The target was the growth inhibitor PemK from an unclassified Desulfovibrio, possibly one domain of the full protein. PemK proteins are best known as the toxin halves of bacterial toxin-antitoxin pairs. The binder was a nanobody, a single antibody domain that holds its target mainly through three loops, CDR1, CDR2 and CDR3. No laboratory measurements went into this account: the structures and the effects on binding are all computational predictions.

Target sequence: MVTFTVGTVVTVPFPFTDQSNAKIRPAIVLSVPGSNDCILCAVTSSSRWGSDSVSIKPENFKDGQLRKQESFALPAKLLTADNKILRRIGKLREEKTKELLAATRSLF

Starting nanobody: QVQLVESGGALVQPGGSLRLSCAASGFIDDIWLVRWYRQAPGKEREWVAGMLINIGITSYEDSVKGRFTISRDDARNTVYLQMNSLKPEDTAVYYCNVLADRSYWGQGTQVTVSS

The two are predicted to dock like this:
Amino acid sequence: MVTFTVGTVVTVPFPFTDQSNAKIRPAIVLSVPGSNDCILCAVTSSSRWGSDSVSIKPENFKDGQLRKQESFALPAKLLTADNKILRRIGKLREEKTKELLAATRSLF
Amino acid sequence: QVQLVESGGALVQPGGSLRLSCAASGFIDDIWLVRWYRQAPGKEREWVAGMLINIGITSYEDSVKGRFTISRDDARNTVYLQMNSLKPEDTAVYYCNVLADRSYWGQGTQVTVSS
Repeated sequence: MVTFTVGTVVTVPFPFTDQSNAKIRPAIVLSVPGSNDCILCAVTSSSRWGSDSVSIKPENFKDGQLRKQESFALPAKLLTADNKILRRIGKLREEKTKELLAATRSLF
Repeated sequence: QVQLVESGGALVQPGGSLRLSCAASGFIDDIWLVRWYRQAPGKEREWVAGMLINIGITSYEDSVKGRFTISRDDARNTVYLQMNSLKPEDTAVYYCNVLADRSYWGQGTQVTVSS
């Protein structure tokens, strides 16, 4: 049984269908509300959202990495996903995780 | 250039109700967050309500909780703010904000609550 914690970086098929037409996307676990699901924050390679995004770089990882030298978490783009479709690829350092959580809270 | 258009602002008596609408003048794909703000004369713009589209979570500023409801009609791709039990302090220009590929703002619609 794979256990996810807040700040874990995962891949998720999107859209959440069978895998025949889904694309694999990076995301960050922001909440674990129950035993079967996570709330994820979407990650993109595009810098076009500026201050509406949170920069993720290699130094921000406790372990693992993303392909790109810089990626952007989108604090407003939250998804619920079944744990069974997630694959762990790393973990963010605590300070970056806190930054991302704060950015999500500030949306309101 | 796509713009948001708010409508439904009016003059109403205290205790009355209004429903504000927010629609895009063109197509906006993959909307993540919708917010309503308001700005009273001589004051800074303040957040009123928000909705995280993909997970359906809504949140409200304390003074409007229980009186205002943010909602979305997927079929019409329109966002609403239902305002009940209106008070004079709700008088303001109300703005719709949509976050998608970028941040979009409307021009505002005037709500005036006066006897």

Residues are numbered sequentially along each chain. The site on the target was largely greasy, with some charge at its edges. In the starting model, the nanobody's CDR1 lay over the target's Trp49, Leu74, Ala76 and Lys77, with Trp32 as its broadest contact and Asp30 forming a salt bridge with Lys77. CDR2 covered the target's Leu78, Leu79 and Phe108, and Trp47, a framework residue, also touched Phe108. Each trial below changed the best design so far, called the parent.

The first trial joined a CDR1 mutation to a CDR2 mutation, p.Trp32Arg/p.Ile55Trp. In the parent, Trp32 packed against the target's Trp49, Leu74, Ala76 and Lys77, while Ile55 sat on Leu78 and Leu79. The double variant should bind the target far less tightly than the parent, which was therefore kept. Its pose was too uncertain for new contacts to be read. Arginine probably suited position 32 poorly, since it brought positive charge towards Lys77, but the pair does not show how much each mutation cost.

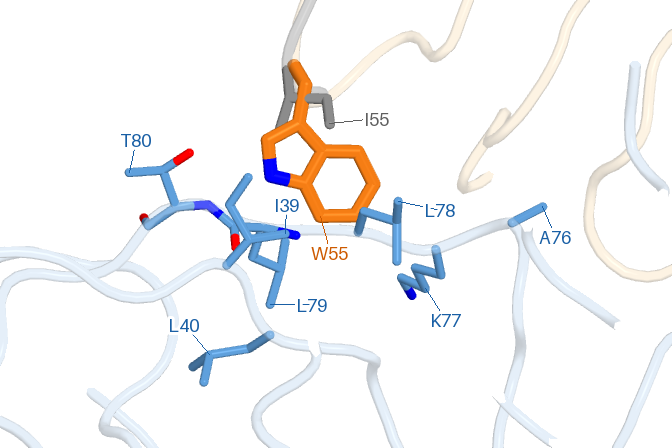
Ile55Trp in CDR2, drawn on the parent's pose, near the target's Ile39, Leu78 and Leu79; old side chain gray, new one orange, target residues blue. Throughout, dashed lines are the polar contacts of just the one model drawn; a bond that most other predictions lack is treated as absent in the text.

The second trial stayed in CDR2 with p.Asn54Met/p.Ile55Phe. Asn54 only grazed the target's Leu78 and Leu79, the same two leucines that Ile55 covered. In the modelled variant, the bond with the target was weaker than in the parent, and neither mutation was carried forward. No reliable contacts could be assigned to the new side chains. Both were greasy, so lost hydrophobicity is an unlikely cause; the larger ring may have fitted poorly, though the trial cannot separate the two.

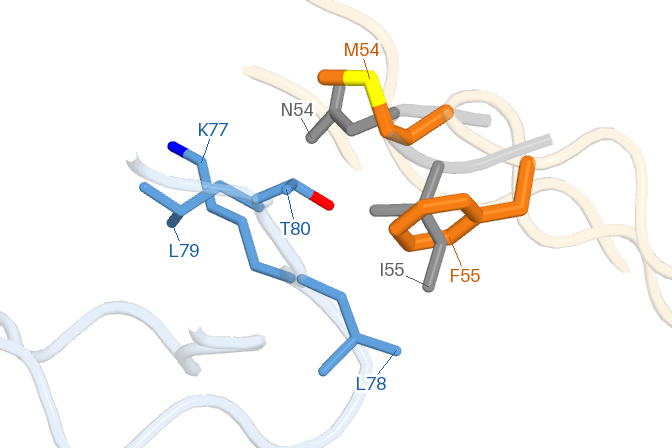
Asn54Met and Ile55Phe in CDR2, beside the target's Lys77, Leu78 and Leu79.

The third trial tested p.Arg102Gly in CDR3. Arg102 had no lasting contact with the target, although Trp49 was the closest part of the surface. The mutation was expected to leave the complex with the target essentially unchanged, and the parent stayed as it was. Glycine made no steady contact either, which agrees with a side chain that contributed little.

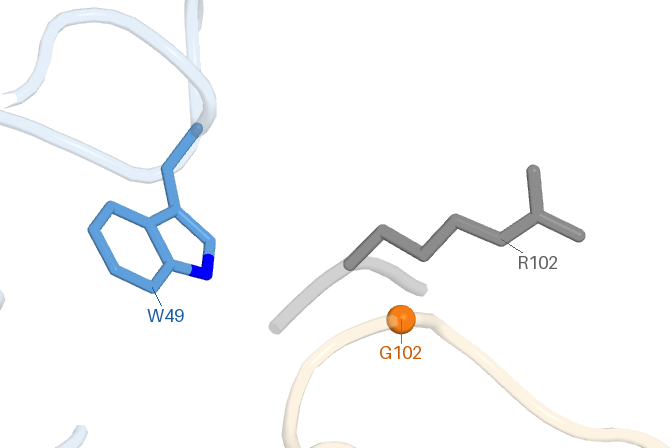
Arg102Gly in CDR3, with the target's Trp49.

The fourth trial combined p.Arg35Trp in CDR1 with p.Gly50Tyr at the start of CDR2. The side chain of Arg35 hydrogen-bonded to the backbone of the target's Leu107, and Gly50 lightly brushed Phe108. The double variant should bind the target far less tightly than the parent, so both changes were dropped. The new interface could not be modelled with confidence. Tryptophan cannot replace arginine's charge, and tyrosine adds much bulk where there had been almost none; either could have contributed.

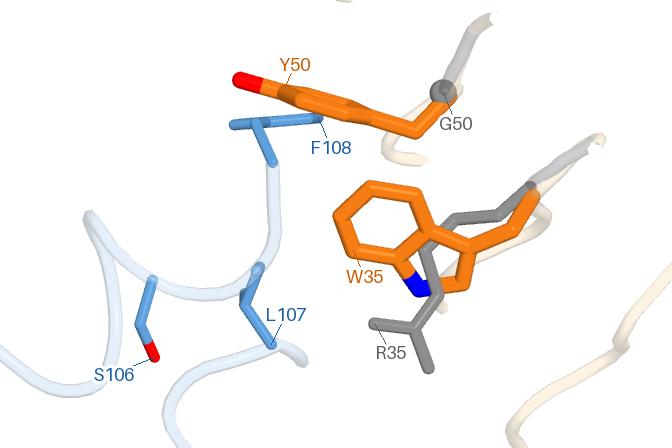
Arg35Trp and Gly50Tyr, drawn on the parent's pose, near the target's Leu107 and Phe108.

The fifth trial changed two CDR1 residues, p.Leu33Ala/p.Arg35Tyr. Leu33 packed on the target's Ala76 and Leu107, next to the hydrogen bond from Arg35 to the Leu107 backbone. In the modelled variant, the bond with the target was much weaker than in the parent, which remained in place. The replacements had no dependable pose. The pair removed both greasy surface and a positive charge, and nothing here tells which loss mattered more.

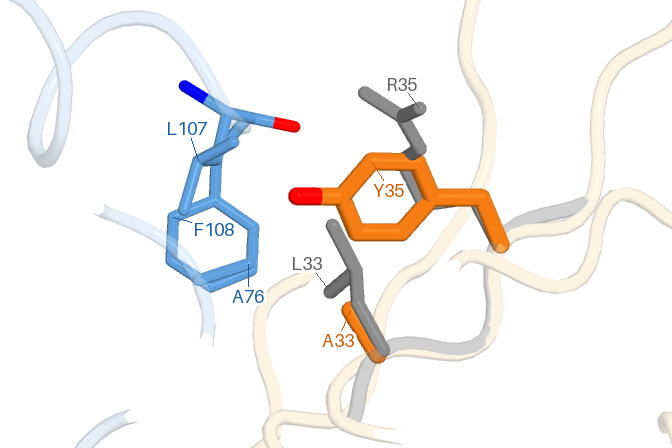
Leu33Ala and Arg35Tyr in CDR1, drawn on the parent's pose, near the target's Ala76 and Leu107.

The sixth trial made one CDR2 mutation, p.Ile55Ser, at the residue resting on the target's Leu78 and Leu79. It was expected to weaken the complex with the target severely, and isoleucine was retained. The serine's contacts could not be trusted. A small, polar side chain probably offered these leucines too little greasy surface.

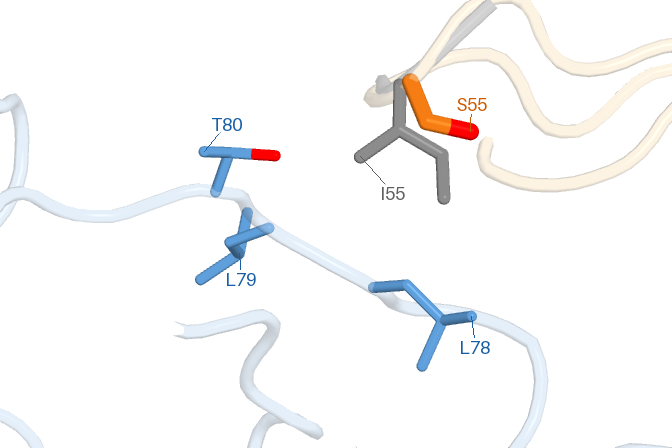
Ile55Ser in CDR2, drawn on the parent's pose, near the target's Leu78 and Leu79.

The seventh trial isolated position 32 with p.Trp32Ile. The tryptophan still covered the target's Trp49, Leu74, Ala76 and Lys77. The variant should bind the target far less tightly than the parent, and tryptophan was kept. No secure pose emerged for the isoleucine. It is greasy but much smaller and not aromatic, so it probably could not cover the same patch.

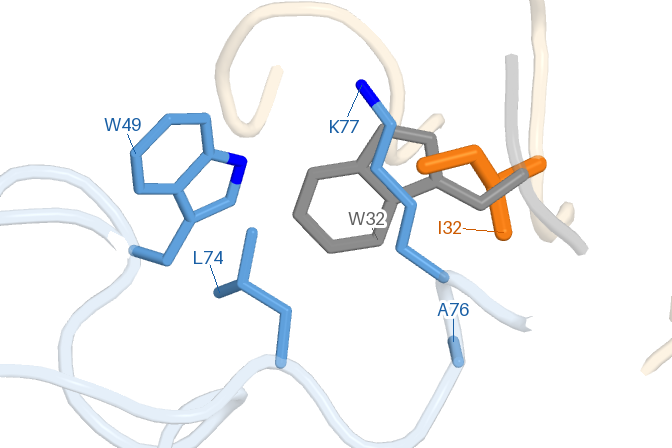
Trp32Ile in CDR1, beside the target's Trp49, Leu74, Ala76 and Lys77.

The eighth trial paired p.Trp32Phe in CDR1 with p.Leu52Tyr in CDR2. Trp32 had its four-residue contact, and Leu52 packed on the target's Phe108. In the modelled variant, the bond with the target was weaker than in the parent, so neither change was adopted. The altered contacts were not predicted reliably. Phenylalanine kept an aromatic ring but a smaller one, which may have cost coverage; the effect of tyrosine at 52 remained hidden in the pair.

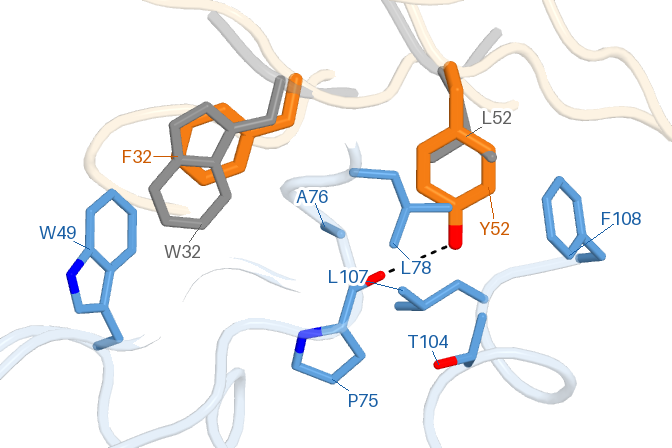
Trp32Phe and Leu52Tyr, near the target's Trp49, Ala76, Leu78 and Phe108.

The ninth trial combined p.Arg35Tyr with p.Leu52Phe. Again the starting contacts were the hydrogen bond from Arg35 to the Leu107 backbone and the packing of Leu52 on Phe108. The double mutation was expected to weaken the complex with the target greatly, and the parent stood. Its new contacts were unclear. The loss of arginine's charge and polar reach is a plausible contributor, but phenylalanine at 52 was not tested alone.

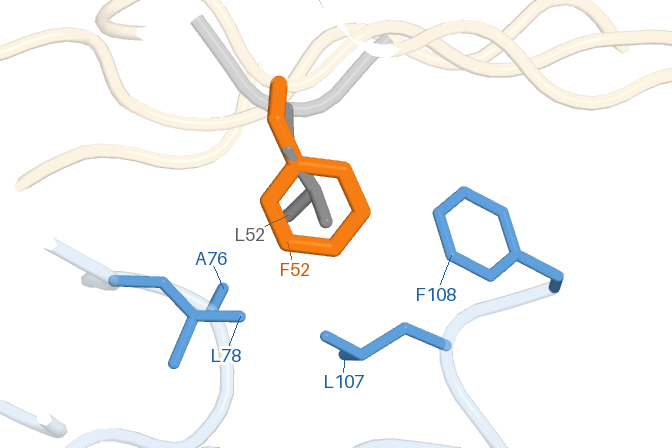
Leu52Phe in CDR2, drawn on the parent's pose, near the target's Ala76, Leu78 and Phe108.

The tenth trial changed two CDR1 neighbours, p.Trp32Phe/p.Leu33Ile. Trp32 covered Trp49, Leu74, Ala76 and Lys77 on the target, while Leu33 touched Ala76 and Leu107. The variant should bind the target far less tightly than the parent, and both original residues stayed. The model gave no firm placement for either replacement. Both new residues were still greasy, so hydrophobicity alone was evidently not enough; the smaller ring at 32 may have been part of the problem.

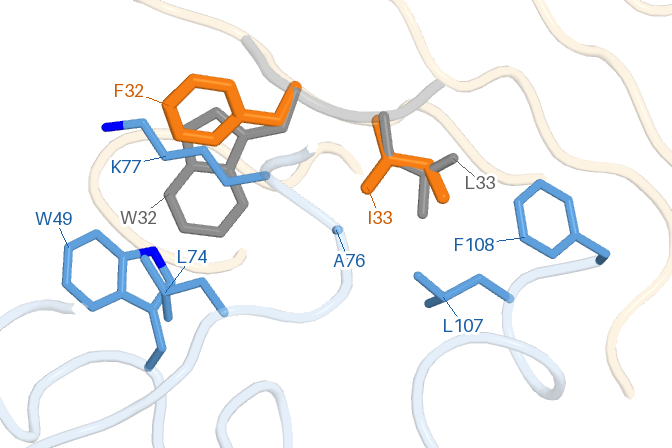
Trp32Phe and Leu33Ile in CDR1, near the target's Trp49, Ala76 and Leu107.

The eleventh trial tested p.Ser59Tyr, towards the end of CDR2, where the small serine lay against the target's Phe108. In the modelled variant, the bond with the target was weaker than in the parent, so serine was kept. The tyrosine's contacts were not resolved with confidence. Its size may have been hard to accommodate at a spot filled by a small residue.

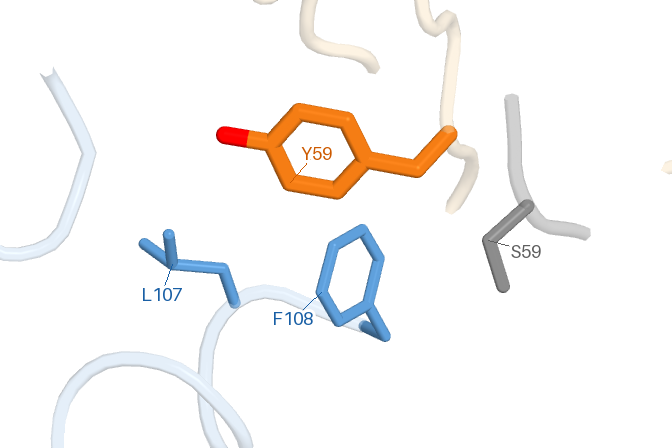
Ser59Tyr in CDR2, beside the target's Leu107 and Phe108.

The twelfth trial returned to CDR2 and added a CDR3 change, p.Leu52Tyr/p.Leu99Phe. Leu52 packed on the target's Phe108, and Leu99 made only glancing contact with Asp52 and Ala76. The double mutation was expected to strengthen the complex with the target greatly, and both changes were carried forward into a new parent. Tyr52 now packed on Ala76, Leu78 and Phe108, and Phe99 on Trp49, Asp52 and Ala76. Elsewhere, Trp32 reached Leu78, Arg35 packed on Phe108, and the backbone of Asp101 hydrogen-bonded to Arg48. The larger aromatic side chains probably covered more of the greasy surface, but the gain belongs to the pair.

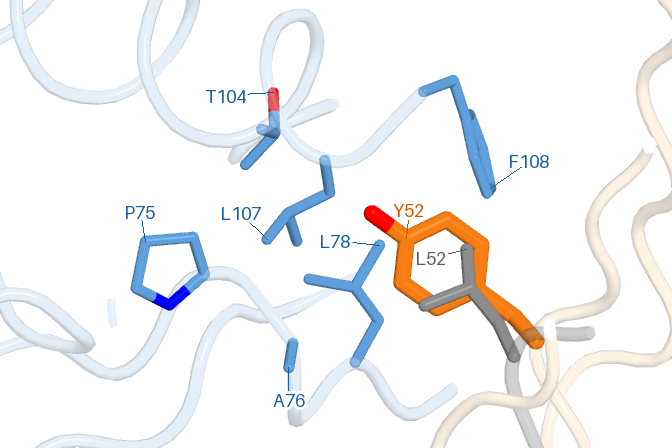
Leu52Tyr in CDR2, near the target's Ala76, Leu78 and Phe108.

The thirteenth trial, on this new parent, made p.Met51Leu/p.Ile55Trp in CDR2. Met51 only skimmed the target's Phe108, whereas Ile55 now packed on Ile39, Leu78, Leu79 and Thr80. The variant should bind the target far less tightly than the parent, which was unchanged. No trustworthy contacts were available for the new residues. Tryptophan may have been too bulky for the place isoleucine filled, though Met51Leu was changed with it.

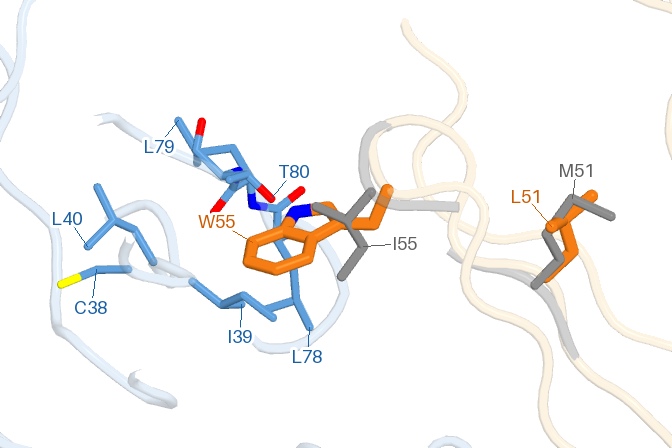
Met51Leu and Ile55Trp in CDR2, drawn on the parent's pose, near the target's Ile39, Leu78 and Leu79.

The fourteenth trial paired p.Trp32Tyr with p.Tyr52Leu, the latter restoring the starting residue. Trp32 packed on the target's Lys77 and Leu78, and Tyr52 on Ala76, Leu78 and Phe108. In the modelled variant, the bond with the target was weaker than in the parent, so Trp32 and Tyr52 both stayed. Tyr32 gained a hydrogen bond to Lys77 but lost Leu78, while Leu52 lost Ala76. The contact of Arg35 with Phe108 and the Asp101 backbone bond to Arg48 also vanished. One new polar contact apparently did not repay these losses.

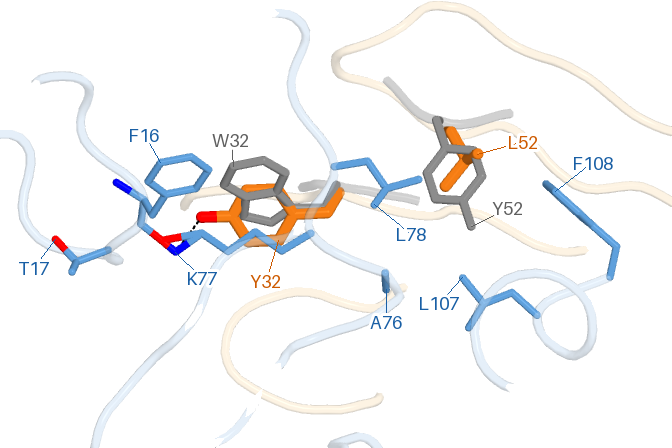
Trp32Tyr and Tyr52Leu, near the target's Lys77, Leu78 and Phe108.

The fifteenth trial changed only CDR3, with p.Asp101Ser. The backbone of Asp101, not its side chain, hydrogen-bonded to the target's Arg48. The mutation was expected to weaken the complex with the target severely, and aspartate was kept. Ser101 lost that bond and merely grazed Trp49. Losing a negative charge close to Arg48 may also have hurt, but the contacts do not explain why a side-chain change broke a backbone bond.

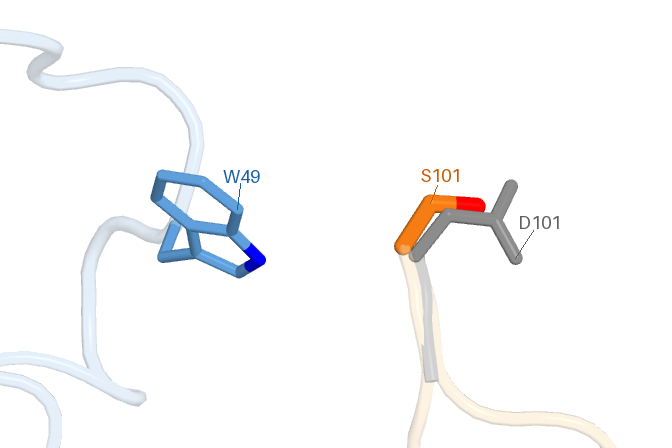
Asp101Ser in CDR3, with the target's Trp49.

The sixteenth trial joined p.Leu33Phe to p.Arg35Leu in CDR1. Leu33 packed on the target's Ala76, Leu107 and Phe108; Arg35 packed on Phe108 and hydrogen-bonded to the Leu107 backbone. The variant should bind the target far less tightly than the parent, and neither change was taken up. The new arrangement was too doubtful to describe. Leucine could not supply arginine's charge or hydrogen bond, a likely cost, although the bulkier Phe33 may have added to it.

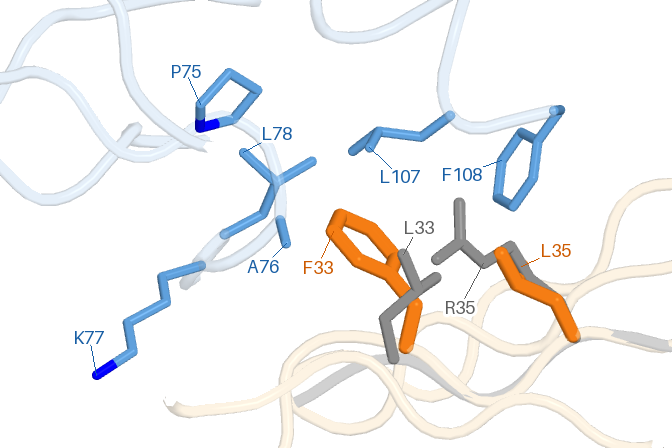
Leu33Phe and Arg35Leu in CDR1, drawn on the parent's pose, near the target's Ala76, Leu107 and Phe108.

The seventeenth trial isolated position 50 with p.Gly50Phe. This CDR2 glycine just brushed the target's Phe108. In the modelled variant, the bond with the target was much weaker than in the parent, and glycine remained. The phenylalanine had no dependable pose. The likely reason is bulk: a large ring replaced a residue with no side chain beyond hydrogen.

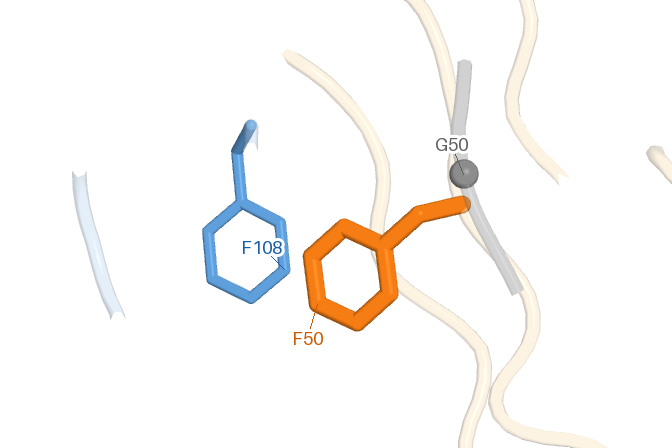
Gly50Phe in CDR2, beside the target's Phe108.

The eighteenth trial made p.Tyr52Leu/p.Ile55Leu in CDR2. Tyr52 packed on the target's Ala76, Leu78 and Phe108, and Ile55 on Ile39, Leu78, Leu79 and Thr80. The double mutation was expected to weaken the complex with the target greatly, so the parent was retained. Leu52 lost Ala76 and Leu55 lost Thr80. Trp32 also left Leu78, Arg35 left Phe108, and the Asp101 backbone bond to Arg48 disappeared. Less aromatic surface at 52 may have contributed, but the two mutations cannot be separated.

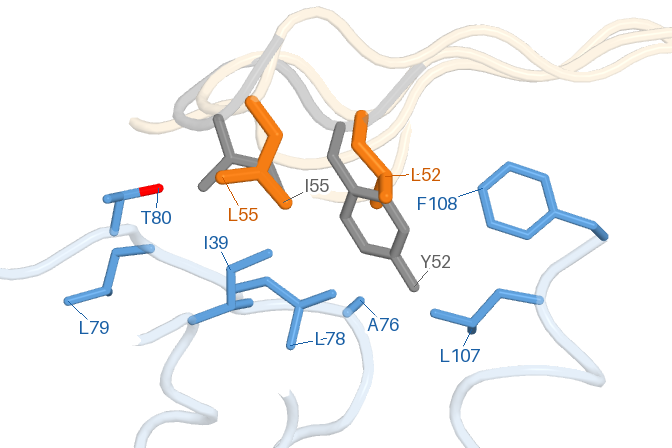
Tyr52Leu and Ile55Leu in CDR2, near the target's Ile39, Leu78 and Phe108.

The nineteenth trial tested p.Leu33Ala alone in CDR1, where leucine packed on the target's Ala76, Leu107 and Phe108. The variant should bind the target more tightly than the parent, by a plain margin, and the mutation was carried forward. Ala33 barely met Ala76, but the whole pose shifted. Arg35 gave up its contacts with Leu107 and Phe108 for a salt bridge with Asp52, Trp47 moved from Phe108 to Arg105, and Phe99 added Leu74. The smaller side chain may have made room for this shift, and the opposite charges of Arg35 and Asp52 suit each other.

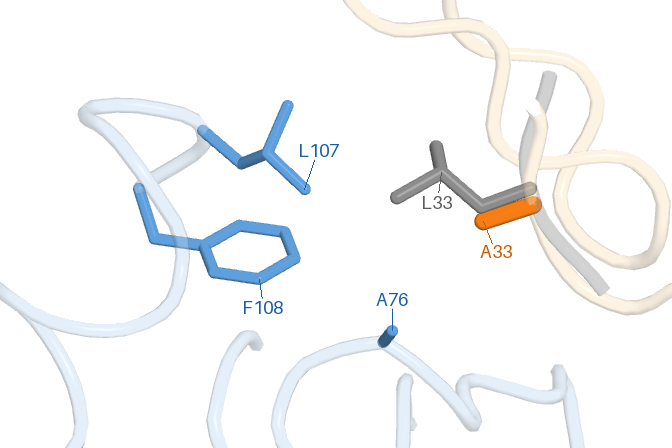
Leu33Ala in CDR1, near the target's Ala76, Leu107 and Phe108.

This last variant was the best overall, carrying p.Leu33Ala/p.Leu52Tyr/p.Leu99Phe, and was predicted to bind far more tightly than the starting design.

Final nanobody: QVQLVESGGALVQPGGSLRLSCAASGFIDDIWAVRWYRQAPGKEREWVAGMYINIGITSYEDSVKGRFTISRDDARNTVYLQMNSLKPEDTAVYYCNVFADRSYWGQGTQVTVSS

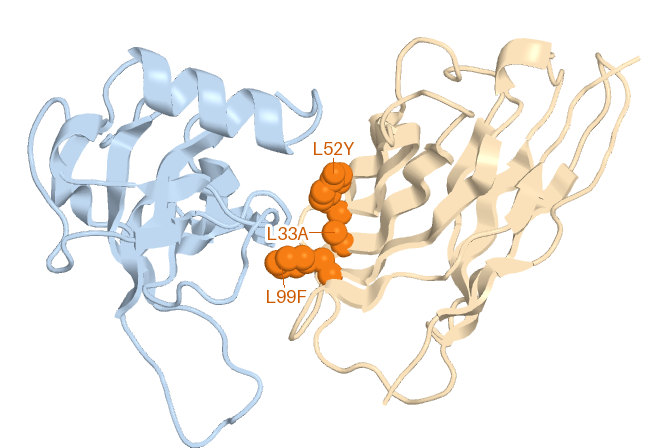
The whole final complex, target pale blue and nanobody pale orange, with the side chains that differ from the start as orange spheres.

What this target appears to want is a broad, greasy and partly aromatic surface, anchored by a few well-placed polar contacts. At position 32 the predictions favor tryptophan, which in the final model packed on the target's Phe14, Lys77 and Leu78; every replacement scored worse, though only isoleucine was tested alone. At 55 they favor isoleucine against Ile39, Leu78 and Leu79: serine failed alone, while larger rings and leucine failed only in company. Tyrosine at 52, on Leu78 and Leu107, and phenylalanine at 99, on Trp49, Asp52, Leu74 and Ala76, are favored as a pair; their separate shares are unknown, and Tyr52 did not rescue the earlier variant with Phe32.

Among the polar positions, arginine at 35 is favored for its salt bridge with Asp52, although its replacements were always tested with other changes. Aspartate at 101 is favored where its backbone meets Arg48, and Ser103 adds a hydrogen bond to Asp52 in the final model. Position 33 depends on context: alanine helped alone in the later parent, but not beside Arg35Tyr in the first. The predictions advise against bulk at 50 and 59, and against giving up the ring at 32 or the greasy side chain at 55. Position 102 seems free to vary, at least to glycine.